The target is a gamma-glutamylcyclotransferase family protein from the Terrabacteria group.

Target sequence: MERVFVYGTLKRGERNHALVAGRVQRVVPGYAEGFALYHLPAGGERPYAYPAMVRGEGRVYGEVLFLPGEALPLLDALEEEGEEYRRERILVHTEEGPMEAWAYLYLRDLGEALPLPKGVWPP

Starting minibinder sequence: QRRSYTRAELRIFRKIAAMVEIMRPQIKNERDREEMARSLREFARNNGIDVDDEEFIRILARLNQ

The predicted pose of the binder on its target:
Amino acid sequence: MERVFVYGTLKRGERNHALVAGRVQRVVPGYAEGFALYHLPAGGERPYAYPAMVRGEGRVYGEVLFLPGEALPLLDALEEEGEEYRRERILVHTEEGPMEAWAYLYLRDLGEALPLPKGVWPP
Amino acid sequence: QRRSYTRAELRIFRKIAAMVEIMRPQIKNERDREEMARSLREFARNNGIDVDDEEFIRILARLNQ
């Protein structure tokens, strides 16, 4: 059983949640400290808007998805792991206490990305 | 008649193809295959890909290989 902290299109009710919805066993709201969040608008090669989380000052809100390990390669493909995002372990604070979870940190140049100082996507 | 695809569409197709290649060896039975196909159709639809699109159908068929 793996834990994945999602803060963007994989959250419940967002466009890509359906990719893993049938595999998700639990969803627990939470937040990560020591990260900054940005909005990447649709355009060019981006078929839709999505966020980028990077290490920095701030707090990012999201959800911890509890998934079987077989789902991780699927998420890696969605996130283009190793090219656009890197999967790293982070600490997430939840109502059930702190827990370690995988999260996808953005690897590319932020360019004209829009800061989200409240740490909540979508803006 | 086949149409030209946008860069955004080609990127989505590439992701779907990668997902198929990753998941195909993990499929244990017809139920797993049908569940994965359903998830990929919904993913495609939510990302602006027509599930009757010839290229999508071709990529999805690789789950059976």

All structures and outcomes described here are computed predictions that have not been checked by experiment.

Problem: The starting binder is the first parent sequence, the design a trial has to beat. How does it fare with M19→W + E42→Y?

Solution: It ranks much lower, and both mutations are discarded. Binder M19, in helix 1, lies against target L19, L74 and L78, while binder E42, in helix 2, touches target A18. The variant has no reliable modelled placement. Tryptophan may be too large for the leucine patch, but either mutation could be responsible.

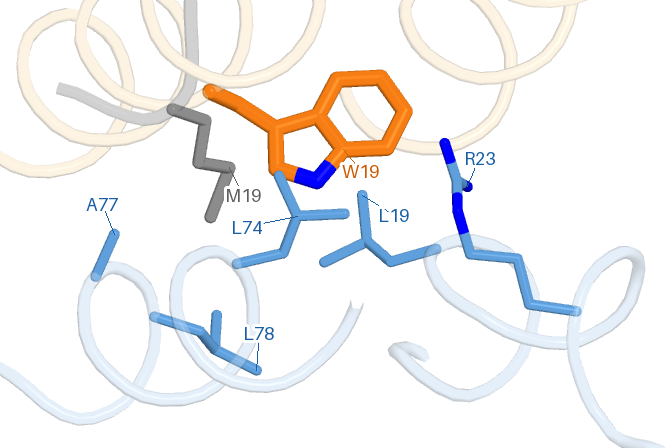
M19→W beside target L19, L74 and L78, with the old side chain gray, the new one orange and target residues blue. Throughout, dashed lines are the polar contacts of just the one model drawn; the text goes by what most predictions agree on, which may be fewer bonds.

Problem: What does I12→T + N46→D do?

Solution: The pair is predicted to be tolerated, and with no gain the parent sequence stays. In helix 1, the smaller T12 gives up most of isoleucine's contact with target P47. In helix 2, D46 keeps the hydrogen bond from its own backbone to target R15, but trades asparagine's bond to the R15 backbone for packing.

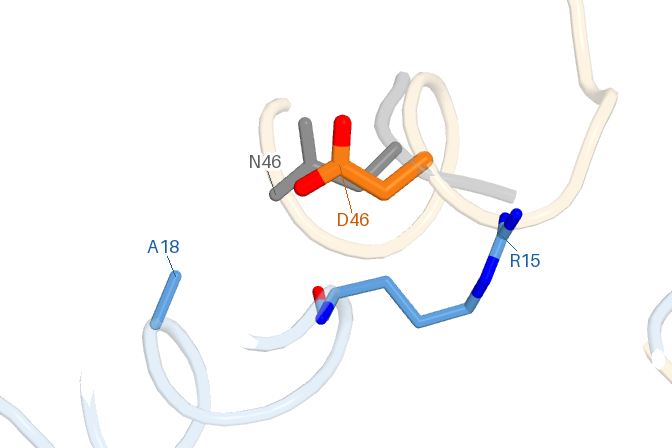
N46→D with target R15 and A18.

Problem: How does A18→M + N47→K compare with the parent sequence?

Solution: It ranks far lower and is dropped. Binder A18 only grazes target A77, whereas N47, in helix 2, hydrogen-bonds to target N16 and rests on Y48. A lysine might be repelled by nearby target R15, though the new complex is too uncertain to show a cause.

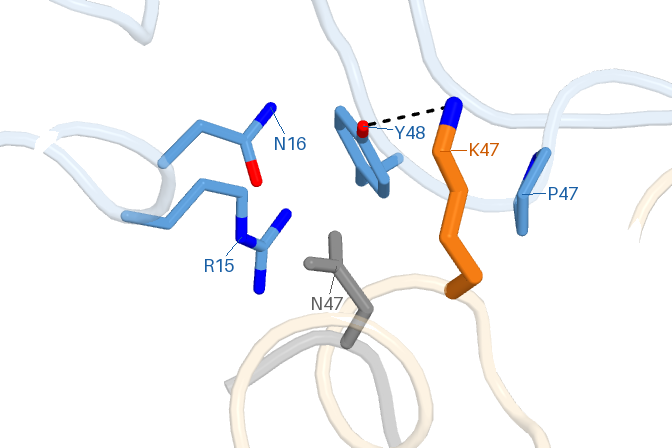
N47→K among target R15, N16, P47 and Y48.

Problem: What follows from R2→K + M36→F, in a loop and helix 2 respectively?

Solution: The ranking hardly moves, and neither mutation is kept. Binder position 2 has no lasting contact with either side chain. Binder M36 brushes target R23, and its aromatic replacement reaches target L74, a hydrophobic contact that brings no evident net benefit.

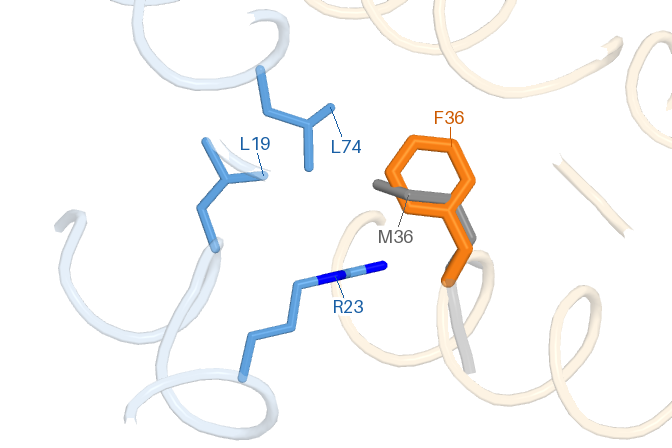
M36→F near target L19, R23 and L74.

Problem: How does the binder respond to F43→L + N47→Y, both in helix 2?

Solution: Predicted binding is about the same, so the parent sequence stands. Binder F43 sits against target N16 and L78, which the smaller leucine scarcely reaches. Y47 loses the hydrogen bond to target N16 but forms one to Y48 and packs against P47 and Y48. Elsewhere, binder I22 gains target L74 and binder Q26 bonds to target R23. Gains and losses may cancel.

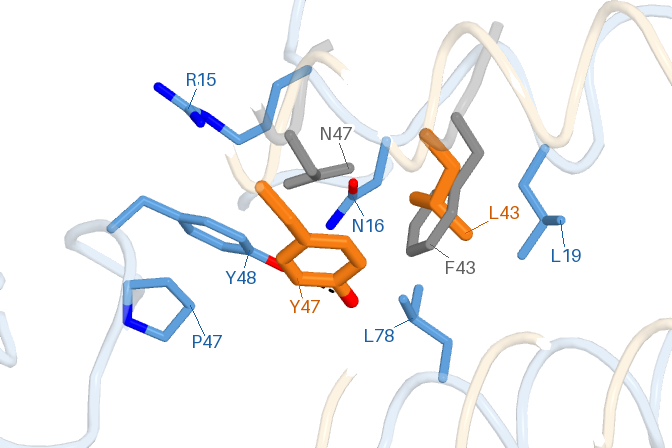
F43→L and N47→Y with target N16, P47, Y48 and L78.

Problem: What is the effect of R11→N + F43→E?

Solution: It is predicted to be severely damaging, and the pair is rejected. Binder R11, in helix 1, forms salt bridges with target E80 and E84 and hydrogen bonds with Y50 and the E45 backbone. Short, neutral asparagine is unlikely to replace that network, and E43 would put a charge beside hydrophobic target L78. No dependable pose emerges to confirm either explanation.

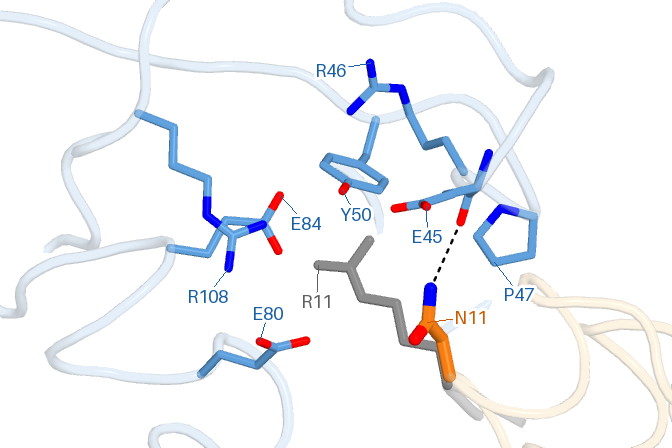
R11→N with target E45, Y50, E80, E84 and R108.

Problem: Where does A8→R + N47→L rank?

Solution: Far below the parent sequence, which is retained. In helix 1, R8 keeps alanine's contact with target P47 and adds a hydrogen bond to its backbone. L47 leans on target R15 and Y48 but cannot make asparagine's bond to N16. That loss alone is an incomplete explanation, since the tolerated Y47 variant also lacks it.

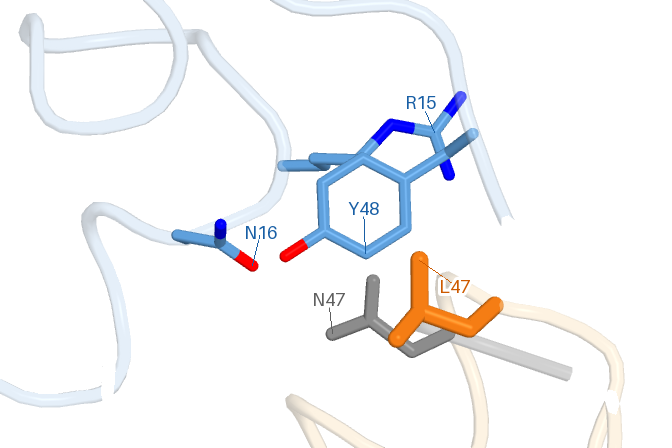
N47→L beside target R15, N16 and Y48.

Problem: What happens with I22→W + N47→D?

Solution: The variant is predicted to bind much more weakly and is set aside. In helix 1, I22 touches target P73, while tryptophan instead spreads over target R23, E70, A71 and L74. Binder D47 exchanges the bond to target N16 for a salt bridge with R15. These plausible new contacts do not explain the decline.

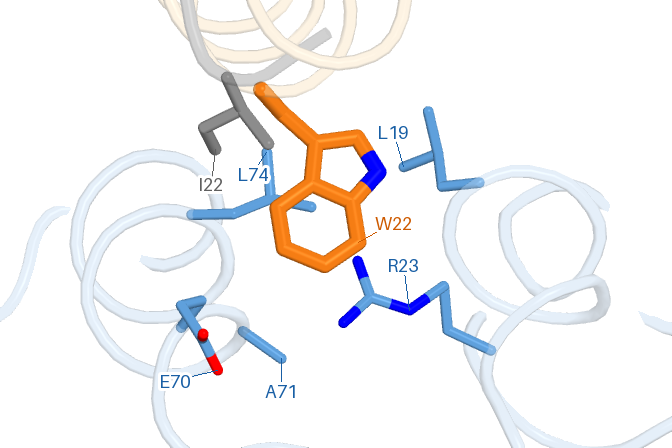
I22→W near target R23, E70, A71 and L74, with the old binder overlaid on the new pose.

Problem: How do two glutamates, M23→E + N47→E, affect the design?

Solution: It ranks much lower, so neither stays. Binder position 23, in helix 1, swaps hydrophobic contact with target L74 for a salt bridge to target R23. E47 bonds to target Y48 in place of N16, and binder K15 loses its packing against target L78. The ion pair may be poor compensation for uncovering the leucines.

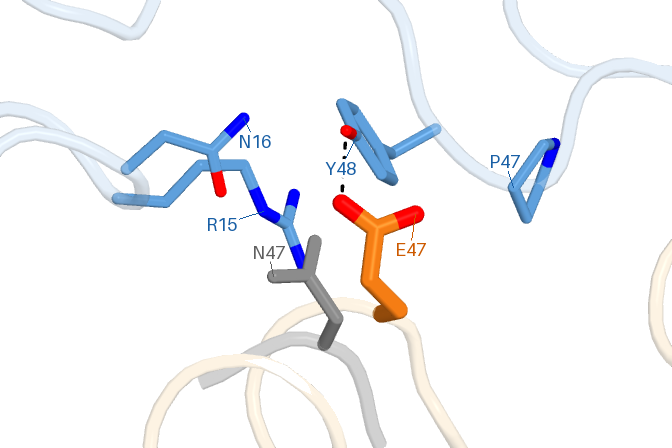
N47→E with target R15, N16, P47 and Y48.

Problem: What does the trial R7→A + L40→Q yield?

Solution: These mutations are predicted to be strongly damaging and are discarded. Binder R7, in helix 1, only skims target G44 and E45, and alanine still skims E45. In helix 2, Q40 loses leucine's faint contact with target L19, and neighbouring F43 comes away from target N16. Such small changes explain little, although L40 might help hold the binder's helices together.

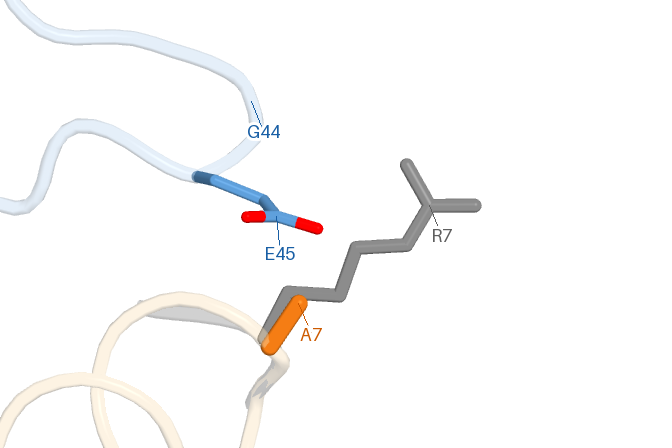
R7→A next to target G44 and E45.

Problem: How does M19→R + I22→R, both in helix 1, perform?

Solution: It ranks far lower and is not kept. The original side chains cover target L19, L74, L78 and P73, all nonpolar. The variant cannot be placed with confidence, plausibly because burying charged arginines on that surface is costly.

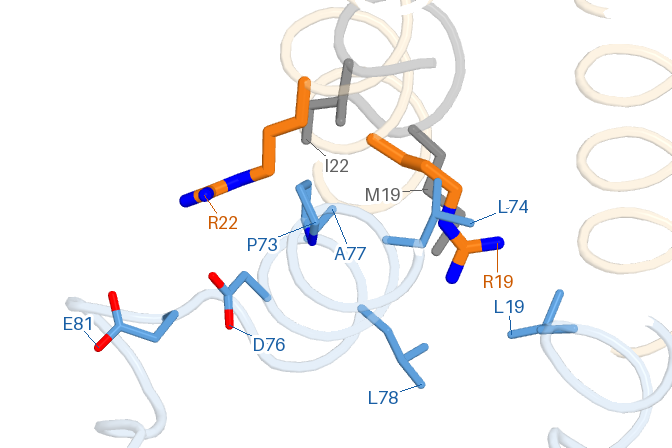
M19→R and I22→R facing target L19, P73, L74 and L78.

Problem: What comes of S39→A + F43→Q, both in helix 2?

Solution: The design ranks higher and becomes the parent sequence. Binder A39, like serine, lies only lightly against target A18 and L19. Q43 gives up phenylalanine's contact with target L78, stays against N16, and hydrogen-bonds to N16 and the L19 backbone. An amide seems suited to this polar edge of the leucine patch, though its effect is not isolated. Binder I22 and Q26 also gain target L74 and R23 respectively, as they do in some merely tolerated variants.

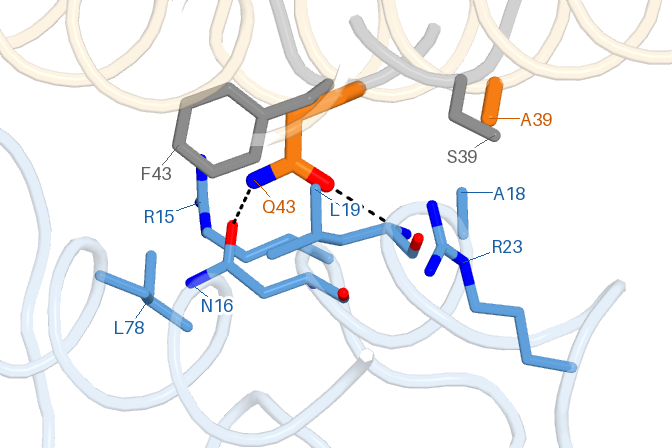
S39→A and F43→Q with target N16, A18, L19 and L78.

Problem: How does M19→N + M36→H compare with this parent sequence?

Solution: It is predicted to bind more weakly and is dropped. Binder N19 still touches target L19 and L74 but loses methionine's reach to L78, leaving a polar group on a greasy surface. H36 turns a glancing contact with target R23 into a hydrogen bond. That apparently fails to offset the losses, which include both hydrogen bonds from binder Q43.

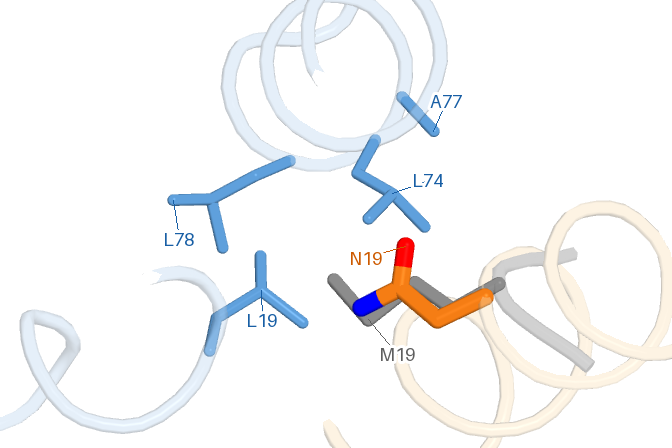
M19→N against target L19, L74, A77 and L78.

Problem: What is predicted for A8→F + M19→I, both in helix 1?

Solution: Much weaker binding is expected, and the parent sequence remains. F8 touches target P47 as alanine does, but binder I19 retains only L74 of the three target leucines. Binder R7 loses a salt bridge to target E45, and Q43 loses its packing with target N16 and its bond to the L19 backbone. Branched isoleucine may have an unsuitable shape, or the bulk of F8 may shift the helix.

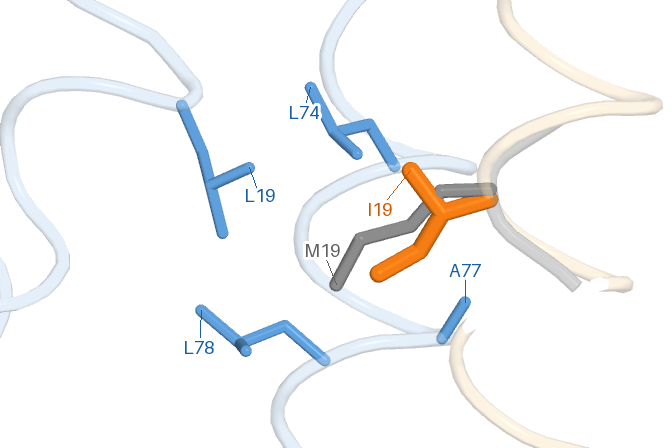
M19→I with target L19, L74, A77 and L78.

Problem: How does the design fare with A8→G + M36→F?

Solution: The pair is predicted to be advantageous, and both mutations enter the parent sequence. Without alanine's methyl group against target P47, G8 just grazes target G44, E45 and P47. F36 lies against target R23, which methionine hardly reaches. Glycine may leave room for the target loop, and a ring can pack well against arginine. Since M36→F brings no gain alongside R2→K in the starting binder, the benefit may depend on G8 or on the changed background.

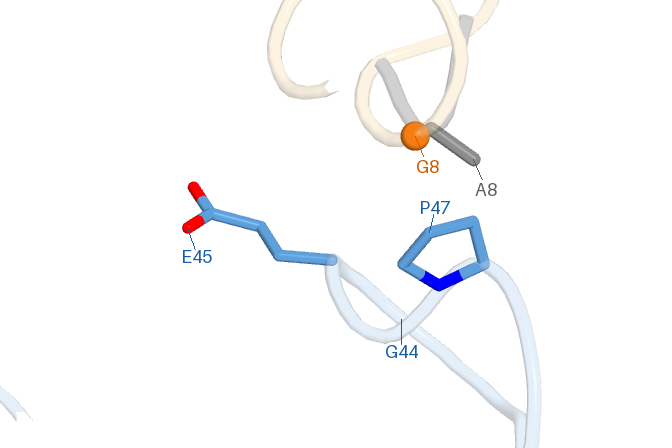
A8→G beside target G44, E45 and P47.

Problem: What does M19→F + E34→Q change?

Solution: The variant is predicted to bind more tightly and takes over as the parent sequence. Binder F19 keeps methionine's contacts with target L19, L74 and L78 and adds A77. Position 34, in helix 2, makes no stable contact before or after. A flat ring filling the hydrophobic patch is the likelier cause, although removing the charge of E34 could contribute.

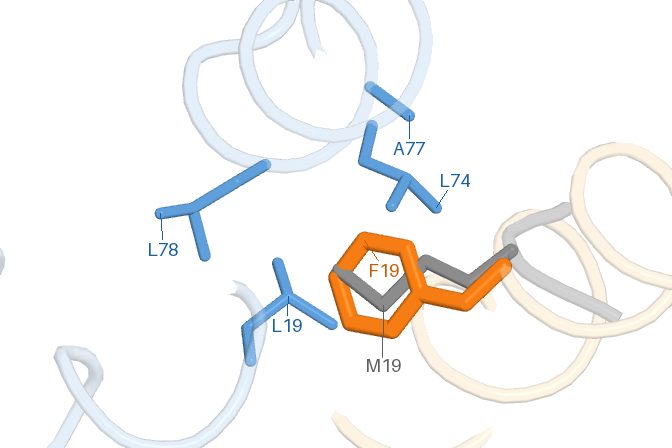
M19→F among target L19, L74, A77 and L78.

Problem: Where do two phenylalanines, R11→F + A39→F, leave the design?

Solution: It ranks much lower, and both are rejected. F11 rests on target P47 and Y48 but has none of arginine's salt bridges or hydrogen bonds, and a new bridge from binder R14 to target E80 does not rescue the design. F39 presses more fully on target L19, while binder Q26, F36 and E42 lose interactions with target E70, R23 and A18 respectively. Both lost charge pairing and crowding may matter.

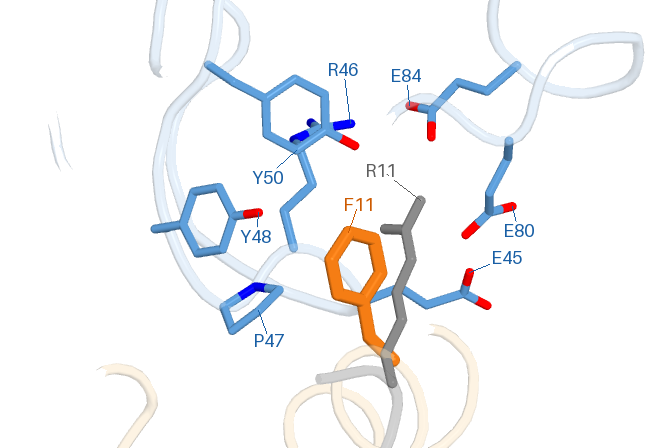
R11→F with target P47, Y48, Y50, E80 and E84.

Problem: What is the outcome of R24→K + E42→A?

Solution: The mutations are predicted to be tolerated but are not carried forward. Neither arginine nor lysine at binder position 24, in helix 1, steadily engages the target. A42 loses most of glutamate's contact with target A18, which suggests that this contact contributes little.

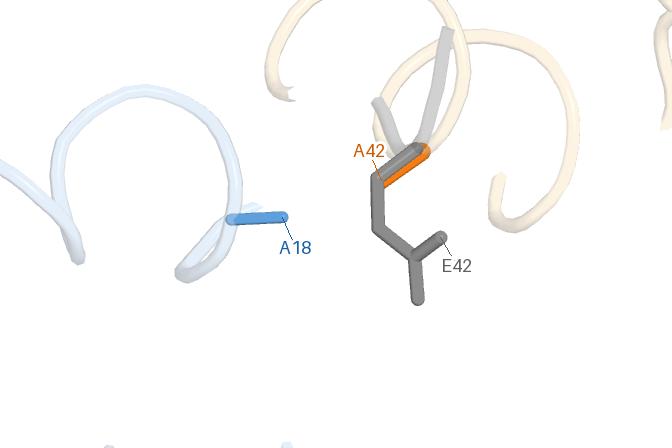
E42→A next to target A18.

Problem: How does F36→E + N46→W, both in helix 2, rank?

Solution: Far lower, leaving the parent sequence in place. E36 loses the ring's contact with target R23 and, despite its opposite charge, forms no lasting salt bridge. W46 lies against target E14 and R15 but lacks the backbone hydrogen bond to R15. Binder K15, F19 and Q43 also lose packing with target L78, A77 and N16 respectively, suggesting a wider shift that new contacts from binder M23 and Q43 do not offset.

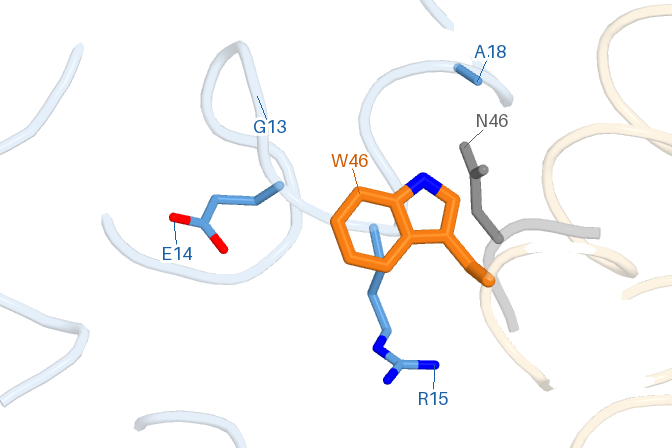
N46→W near target G13, E14, R15 and A18.

The best design overall carries A8→G + M19→F + E34→Q + M36→F + S39→A + F43→Q. It ranks far higher than the start, and its interface is modelled with confidence.

Final sequence: QRRSYTRGELRIFRKIAAFVEIMRPQIKNERDRQEFARALREQARNNGIDVDDEEFIRILARLNQ

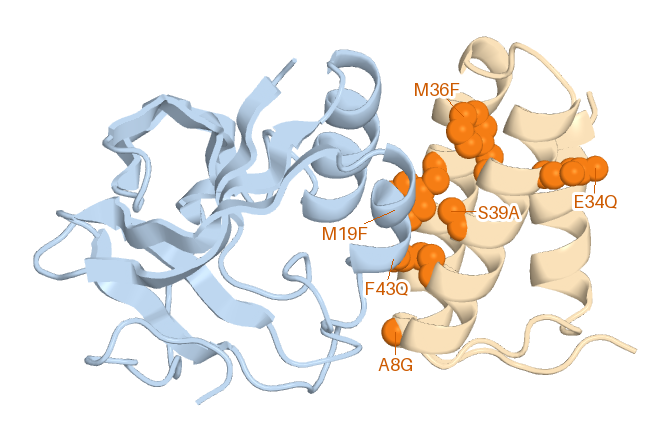
The final complex, with the target pale blue, the binder pale orange and the side chains that differ from the start as orange spheres.

Against this target, the predictions favor a hydrophobic centre flanked by well-placed polar groups. On binder helix 1, F19, I22 and M23 cover the target patch of L19, P73, L74, A77 and L78. Phenylalanine fares best at position 19, followed by methionine, while variants with tryptophan, isoleucine, asparagine or arginine all rank lower. Long, positive side chains suit the adjoining acidic site, where binder R11 pairs with target E80 and E84, and K15 with E80. Near target P47, the favored designs keep binder position 8 small.

On helix 2, the predictions favor phenylalanine at 36 against target R23, a small residue at 39, and glutamine at 43 bonding to target N16. Binder N46 and N47 hold the target's R15–N16 loop, with aspartate tolerated at 46 and tyrosine at 47. Binder positions 2 and 24 accept lysine, and 42 accepts alanine.

Because every trial pairs mutations, these preferences for single positions remain inferences. The predictions argue against placing charge on the leucine patch, removing R11, adding bulk at binder positions 8, 39 or 46, and putting lysine, leucine or an acidic residue at 47.